Nanobody mutations at the surface of a DUF1858 domain

The nanobody covers a largely nonpolar patch of helices and loops, edged with charged side chains, on a DUF1858 domain-containing protein from the Terrabacteria group. All structures are models, and every effect on binding described here comes from computation rather than experiment.

Target: MIEIDADATIYQIVKDYPVIKEIMVELGFKDILKPGLLQSVGRIMSINKGCSMKNIPIIEAQNVFKANGFYLRIQD

Starting nanobody: QVQLVESGGGLVQAGGSLRLSCAASGRTSGIKFGGWFRQAPGKERESVAAIRLYDGLTHYADSVKGRFTISRDNSKNTVYLQMNSLKPEDTAVYYCAALALEYGGPREFRYYWGQGTQVTVSS

The predicted pose of the binder on its target:
Amino acid sequence: MIEIDADATIYQIVKDYPVIKEIMVELGFKDILKPGLLQSVGRIMSINKGCSMKNIPIIEAQNVFKANGFYLRIQD
Amino acid sequence: QVQLVESGGGLVQAGGSLRLSCAASGRTSGIKFGGWFRQAPGKERESVAAIRLYDGLTHYADSVKGRFTISRDNSKNTVYLQMNSLKPEDTAVYYCAALALEYGGPREFRYYWGQGTQVTVSS
């Protein structure tokens, strides 16, 4: 299972694993993935911070990543 | 929704400065990021700067780093772009942008634009 740091930038994880875009659309991050926003907002946003802003439990995101073959590593 | 209104554009000589403002109205409590884009004639729209509103973390395009400063005044729902050391290649329509949490669906981020303000830098 591929490990993704929940505090890594959205820019970096999408660049490393483009298939993650599908996971992120499911989690409500679609507009961040648009060209220009990914290169700007995506460099100052992470899955952990985005879930916090959206009031989504981080474990919910972890389960969606896990279902797609990724382990979302959550640091205390 | 959210409405964004830019101001502060104009004509300026190379080496000069301008300050752009972007005032947000409507459902502003959901806005999480502010930003500026620009589009020069014959070119694609490009990101200039972005700011995370709750703590002020910023990102700049390489072409403007060190010359432009994005800032915010959360009490006025306003984001600013201070543009110093302007060059003719900075000539463009500048668009304010906001990324906000939207209601009526699975807590999605939604993107809003202003109408744009012209900045012209003469040599």

Numbering runs sequentially along each chain and follows no antibody scheme. All mutations are in the binder, and each candidate is built on and compared with the parent, the best design up to that point.

R107Q changes a CDR3 arginine that lies against target Lys54, hydrogen-bonds to it through the main chain, and also bonds to the backbone of target Asn55. The mutation is predicted to be tolerated, and the parent stays. Glutamine keeps both Lys54 interactions but drops the Asn55 bond, which therefore appears dispensable.

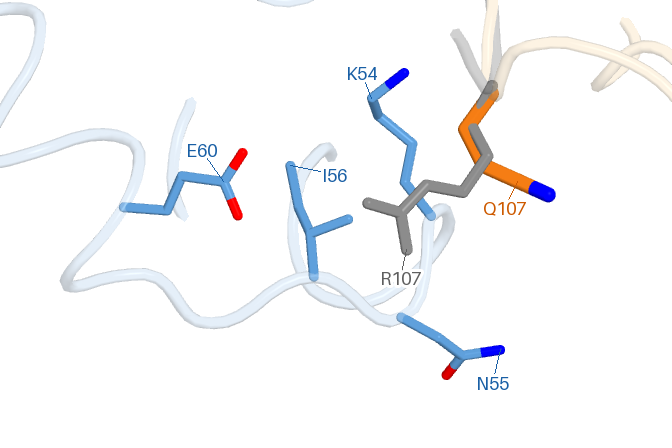
R107Q near target Lys54, Asn55, Ile56 and Glu60, with the old side chain gray, the new one orange and target residues blue. Each close-up shows one of several predicted models, with close polar atoms joined by dashes; only those that persist from model to model count as bonds in the text.

R52V replaces a CDR2 arginine that hydrogen-bonds to the backbone of target Ile44 and rests on target Met53. The result is a large predicted loss. Valine touches Ile44 but cannot supply the hydrogen bond, the likely cause. A new salt bridge between binder Asp55 and target Lys49 does not compensate.

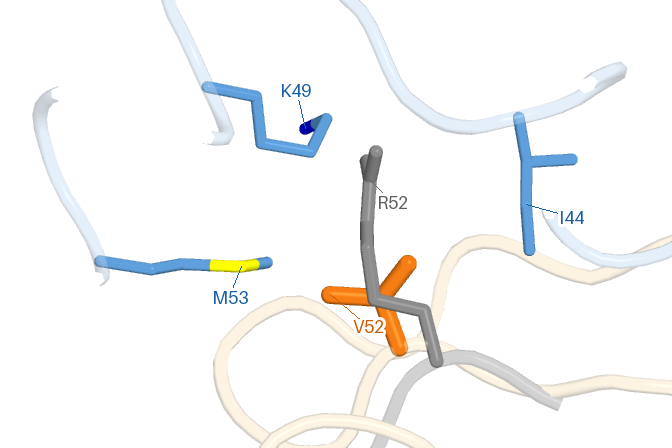
R52V with target Ile44, Lys49 and Met53.

R52M+L57Y changes the same arginine and a CDR2 leucine that contacts target Ile44. The pair is predicted to be severely damaging. Met52 reaches target Ile44, Lys49 and Met53, and Tyr57 stays on Ile44, but the backbone bond is again missing. Nonpolar contact seems a poor substitute, although either mutation may contribute.

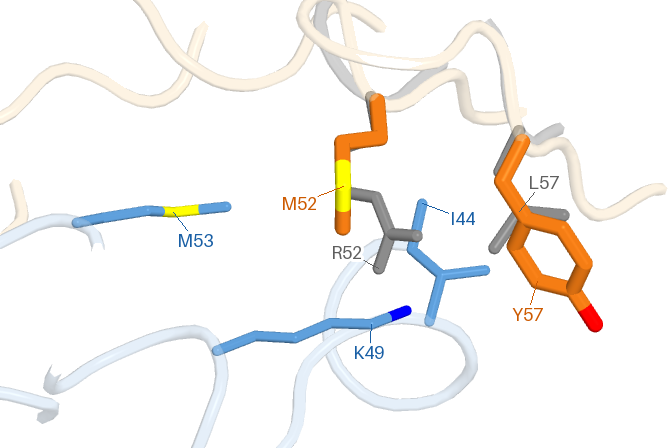
R52M+L57Y with target Ile44, Lys49 and Met53.

L57K+F109M alters that leucine and a CDR3 phenylalanine that sits among target Phe29, Ile32, Met45, Met53 and Lys54, its main chain bonded to that of target Gly28. A large predicted loss follows. The model cannot place this binder reliably, so new contacts are unknown. Removing the ring from its nonpolar pocket and putting a charge beside Ile44 are both plausible causes.

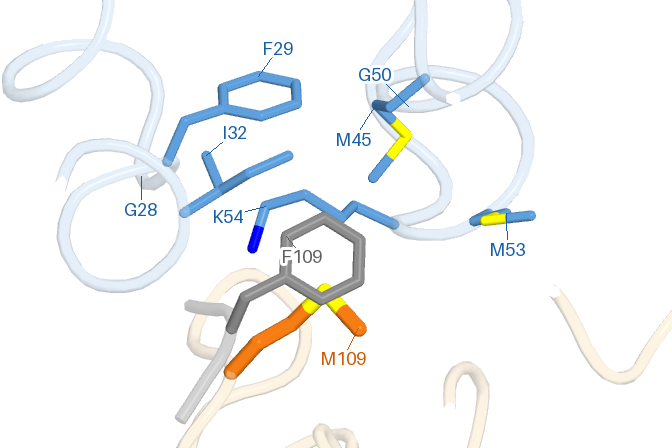
F109M with target Gly28, Phe29, Ile32, Met45, Gly50, Met53 and Lys54.

Y54D exchanges a CDR2 tyrosine that leans on target Met53. It yields a predicted gain and becomes the parent. Asp54 forms a salt bridge with target Lys49, and binder Arg52 now lies against that lysine too. The carboxylate probably helps both by pairing with Lys49 and by offsetting the repulsion between these positive side chains.

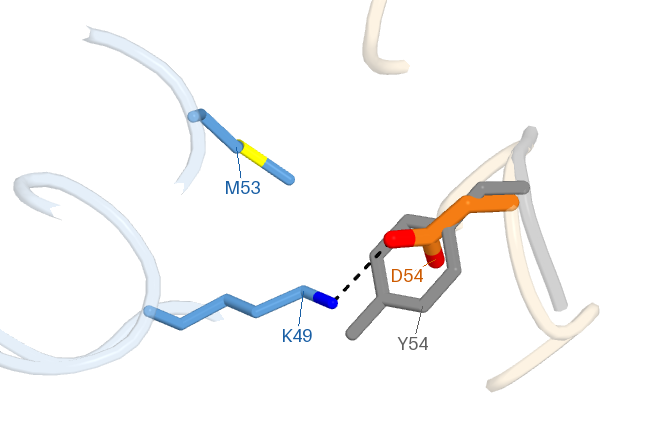
Y54D with target Lys49 and Met53.

E108T shortens a CDR3 glutamate that contacts target Gly28. This is predicted to be damaging. Threonine only grazes target Asp31 and Lys54. Binder Phe109 gains a bond to Asp31 but leaves target Phe29, while binder Leu99 trades target Ile32 for Val41. A short, branched residue may shift the loop's seating.

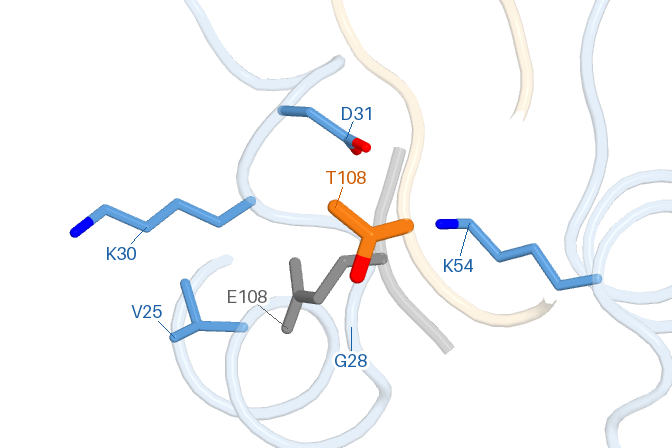
E108T with target Val25, Gly28, Lys30, Asp31 and Lys54.

R107Y+R110L replaces the arginine bonded to target Lys54 and another CDR3 arginine in marginal contact with target Asp31. The candidate shows a predicted loss. Both new residues keep those interactions, but binder Tyr111 loses its main-chain bond to Asp31. That may explain the decline, which cannot be assigned to either mutation.

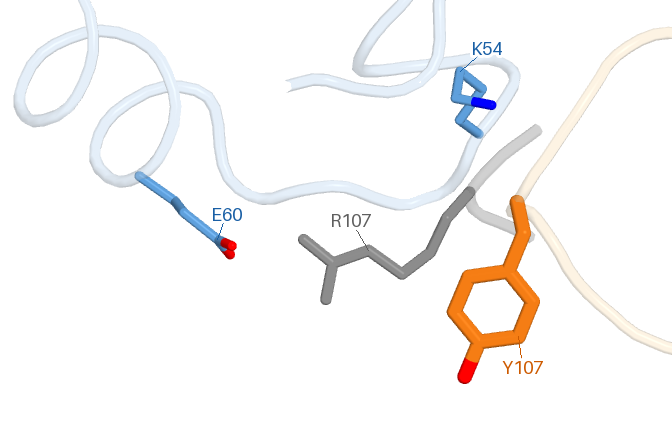
R107Y with target Lys54 and Glu60.

L99Y+R110G changes a CDR3 leucine resting on target Ile32, together with the arginine near target Asp31. The combination is predicted to be damaging. Tyr99 meets target Asp31, Leu37 and Val41 instead of Ile32, and Gly110 makes no lasting contact. Binder Leu101 and Glu108 lose their partners, suggesting that the larger ring, the flexible glycine or both displace CDR3.

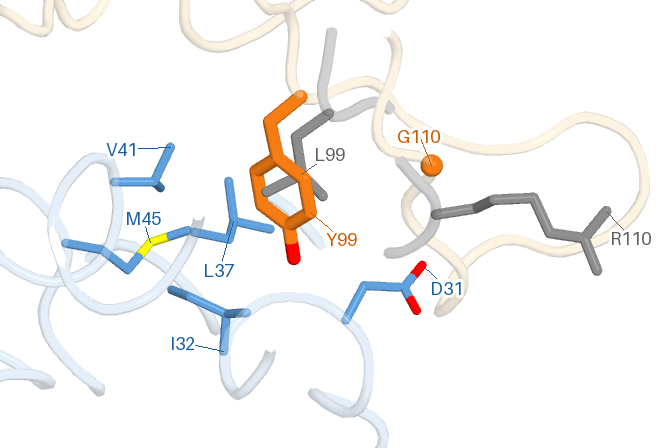
L99Y+R110G with target Asp31, Ile32, Leu37, Val41 and Met45.

L101V trims a CDR3 leucine that touches target Lys54. It is predicted to be advantageous and joins Y54D in the parent. Valine contacts target Met53 as well as Lys54, and binder Phe109 now reaches target Gly50. The smaller side chain probably lets the loop settle closer to this helix.

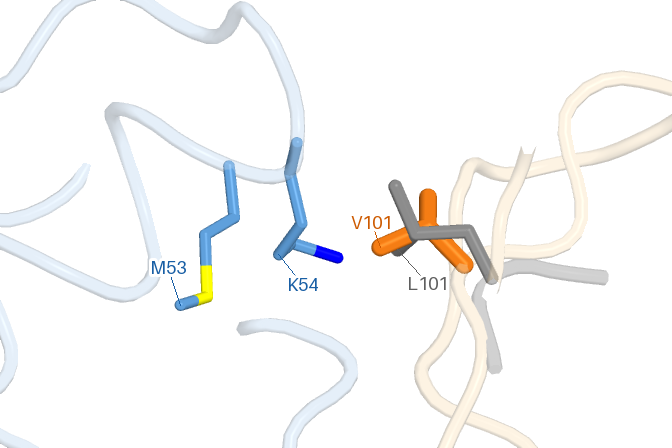
L101V with target Met53 and Lys54.

L57Y, this time alone, enlarges the leucine on target Ile44. The outcome is a predicted loss. Tyrosine still contacts Ile44 and gains no other partner, so the contacts offer no clear explanation.

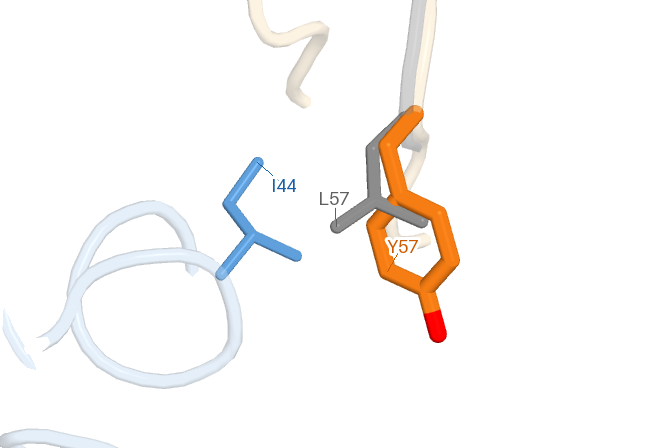
L57Y with target Ile44.

K32A truncates a CDR1 lysine that lies against target Met53. It is predicted to be damaging. Alanine still touches Met53, while binder Tyr111 loses some contact with target Asp31. The long aliphatic stem of lysine may cover the methionine better than a methyl group does.

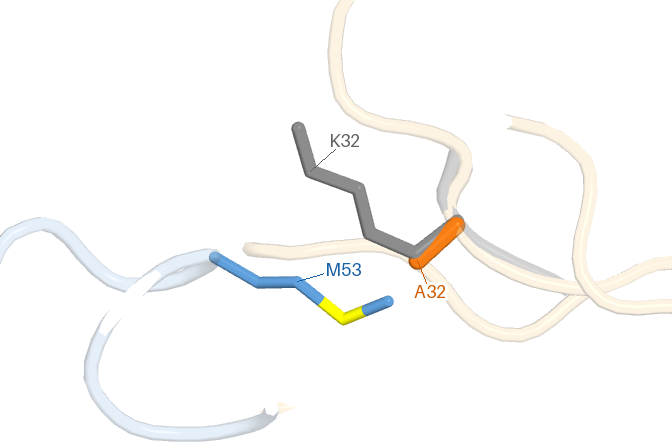
K32A with target Met53.

F33D replaces a CDR1 phenylalanine that covers target Val41, Ile44, Met45 and Met53. The predicted loss is large. Aspartate scarcely reaches these residues, and binder Val101 and Phe109 lose contact with Met53 and Met45, respectively. A charge in this nonpolar cluster probably gives up water without finding a partner.

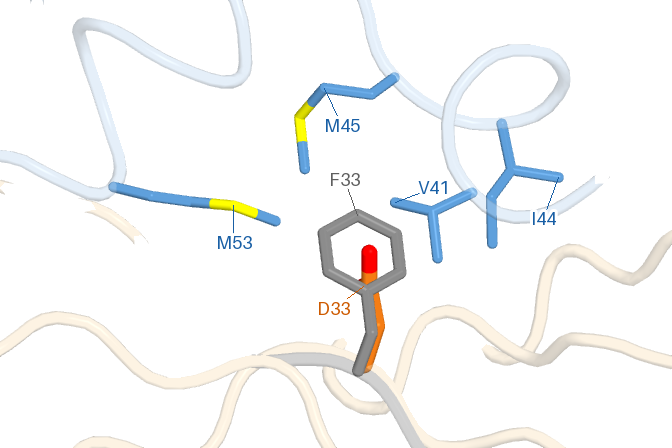
F33D with target Val41, Ile44, Met45 and Met53.

F33Y adds a hydroxyl to the same ring over the same cluster. The predicted effect is neutral, and the parent is kept. Tyrosine preserves the ring's contacts and hydrogen-bonds to the backbone of target Ile44. The bond may only repay the cost of burying the hydroxyl.

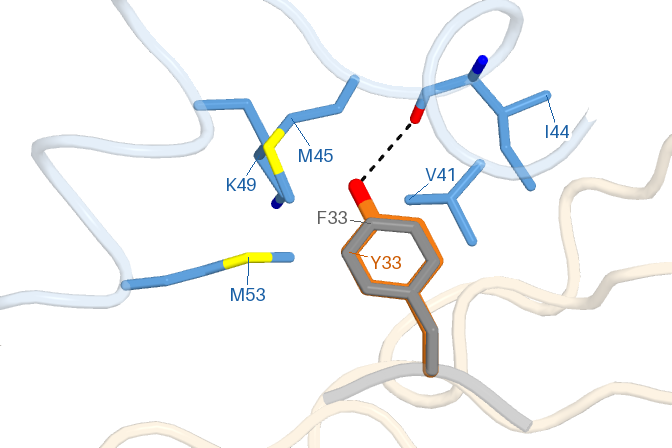
F33Y with target Val41, Ile44, Met45, Lys49 and Met53.

R52K swaps the arginine that bonds to the backbone of target Ile44 and now lies against target Lys49 and Met53. It is predicted to be strongly damaging. Lysine retains only the Met53 contact, and the salt bridge from binder Asp54 to Lys49 disappears. Positive charge seems insufficient without arginine's reach and hydrogen-bonding geometry.

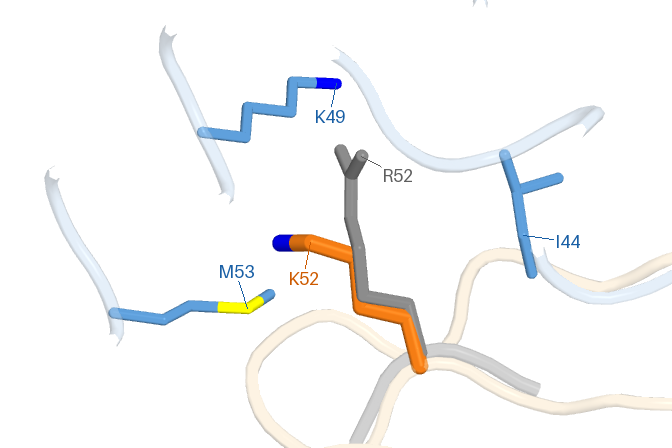
R52K with target Ile44, Lys49 and Met53.

F33N+Y103R changes the phenylalanine on the nonpolar cluster and a CDR3 tyrosine that hydrogen-bonds to the backbone of target Met53. Together they bring a large predicted loss. Asn33 makes only faint contact, and Arg103 has no stable partner. The resemblance to F33D suggests that small polar residues suit position 33 poorly, though the lost Tyr103 bond may also matter.

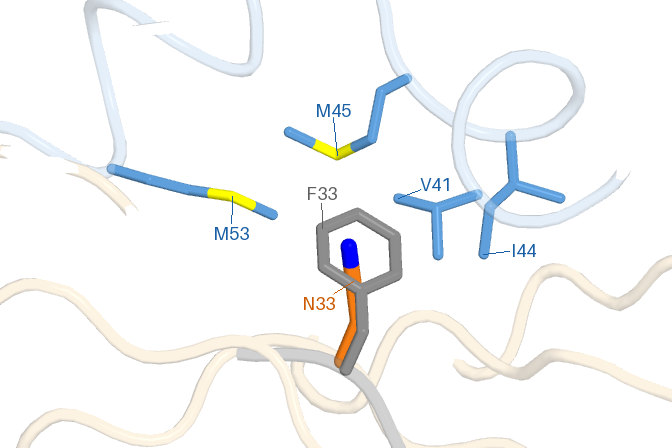
F33N with target Val41, Ile44, Met45 and Met53.

R107I+Y111T replaces the arginine bonded to target Lys54 and Asn55, and a CDR3 tyrosine that touches target Asp31 and Leu37 and bonds to Asp31 through its main chain. The pair produces a predicted gain and is carried forward. Ile107 keeps the main-chain bond to Lys54 and lies along that residue. Thr111 keeps the Leu37 contact and main-chain bond while adding a side-chain hydrogen bond to Asp31. The added bond and the removal of positive charge near Lys54 could each help, but neither mutation is tested alone.

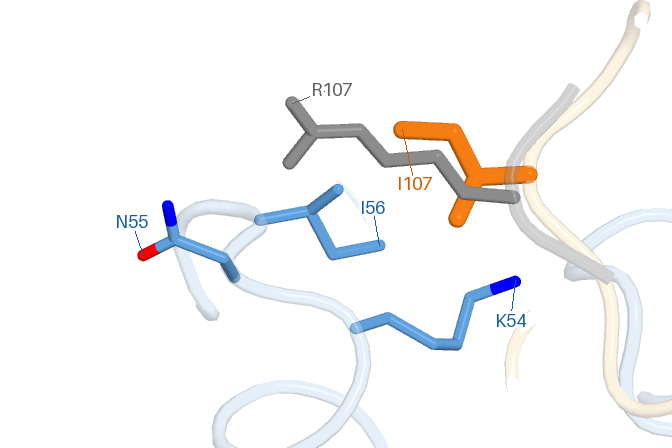
R107I with target Lys54, Asn55 and Ile56.

T58Y enlarges a CDR2 threonine that only brushes target Ile44. It is predicted to be tolerated, leaving the parent unchanged. Tyrosine is equally peripheral, so its extra bulk apparently goes unused.

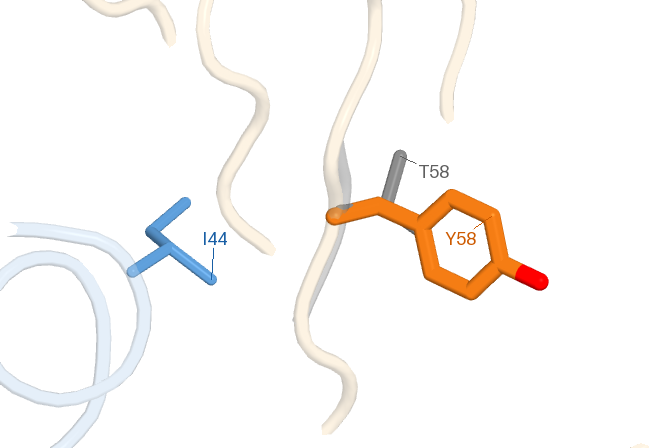
T58Y with target Ile44.

F33V shrinks the phenylalanine covering target Val41, Ile44, Met45 and Met53. No appreciable change is predicted, and the mutation is not retained. Valine holds only Val41, and binder Ser47 loses its bond to target Ser40, though binder Arg52 gains contact with Ile44. Given the aspartate and tyrosine results, nonpolar character seems to matter more here than size.

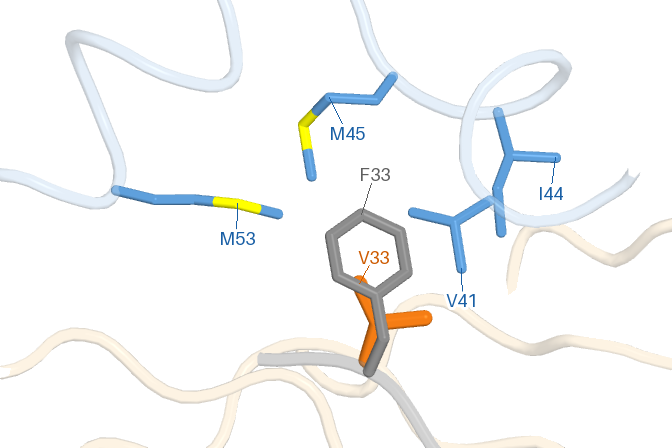
F33V with target Val41, Ile44, Met45 and Met53.

L57V+E108R alters the leucine on target Ile44 and the glutamate on target Gly28. The pair is predicted to be tolerated, and the parent stands. Both contacts persist. Unless the mutations offset each other, position 108 may depend on side-chain length more than charge, consistent with the threonine result.

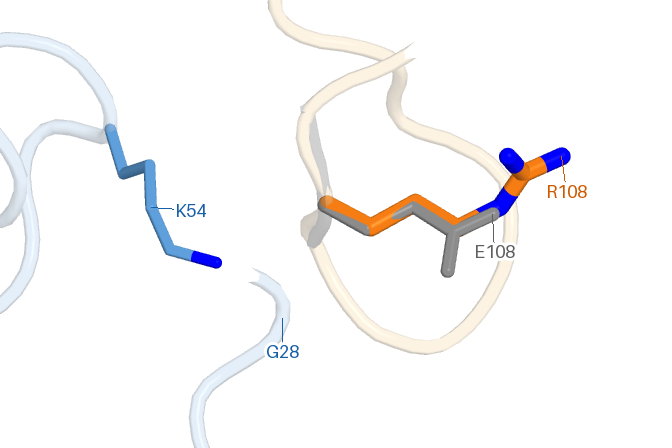
E108R with target Gly28 and Lys54.

The best design is Y54D+L101V+R107I+Y111T, with a confidently modelled interface and a large predicted gain over the starting nanobody.

Final nanobody: QVQLVESGGGLVQAGGSLRLSCAASGRTSGIKFGGWFRQAPGKERESVAAIRLDDGLTHYADSVKGRFTISRDNSKNTVYLQMNSLKPEDTAVYYCAALAVEYGGPIEFRTYWGQGTQVTVSS

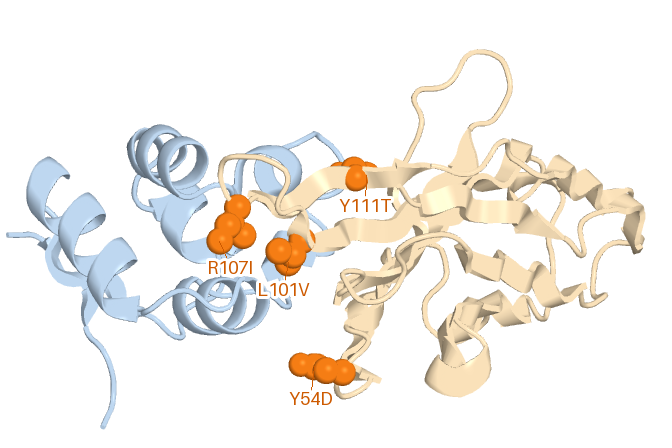
The final complex, with the target pale blue, the binder pale orange and side chains that differ from the start as orange spheres.

Overall, the predictions favor nonpolar coverage of the target's center with well-placed polar bonds around it. Binder position 33 needs a hydrophobic or aromatic side chain over target Val41, Ile44 and Met45. Binder Phe109 fills the neighboring pocket and is best kept, although it is changed only as part of a pair. Binder Arg52, bonded to the backbone of target Ile44, accepts none of the replacements tried, and an aspartate at binder position 54 complements target Lys49.

Around target Met53 and Lys54, the models favor binder Lys32 and a compact Val101, plus Ile107 when paired with Thr111, which bonds to target Asp31. An aliphatic residue at binder position 57 and a long side chain at 108 also appear suitable. The binder changes to avoid are replacing Arg52, placing small polar residues at 33, shortening 32 or 108, and putting tyrosine at 57.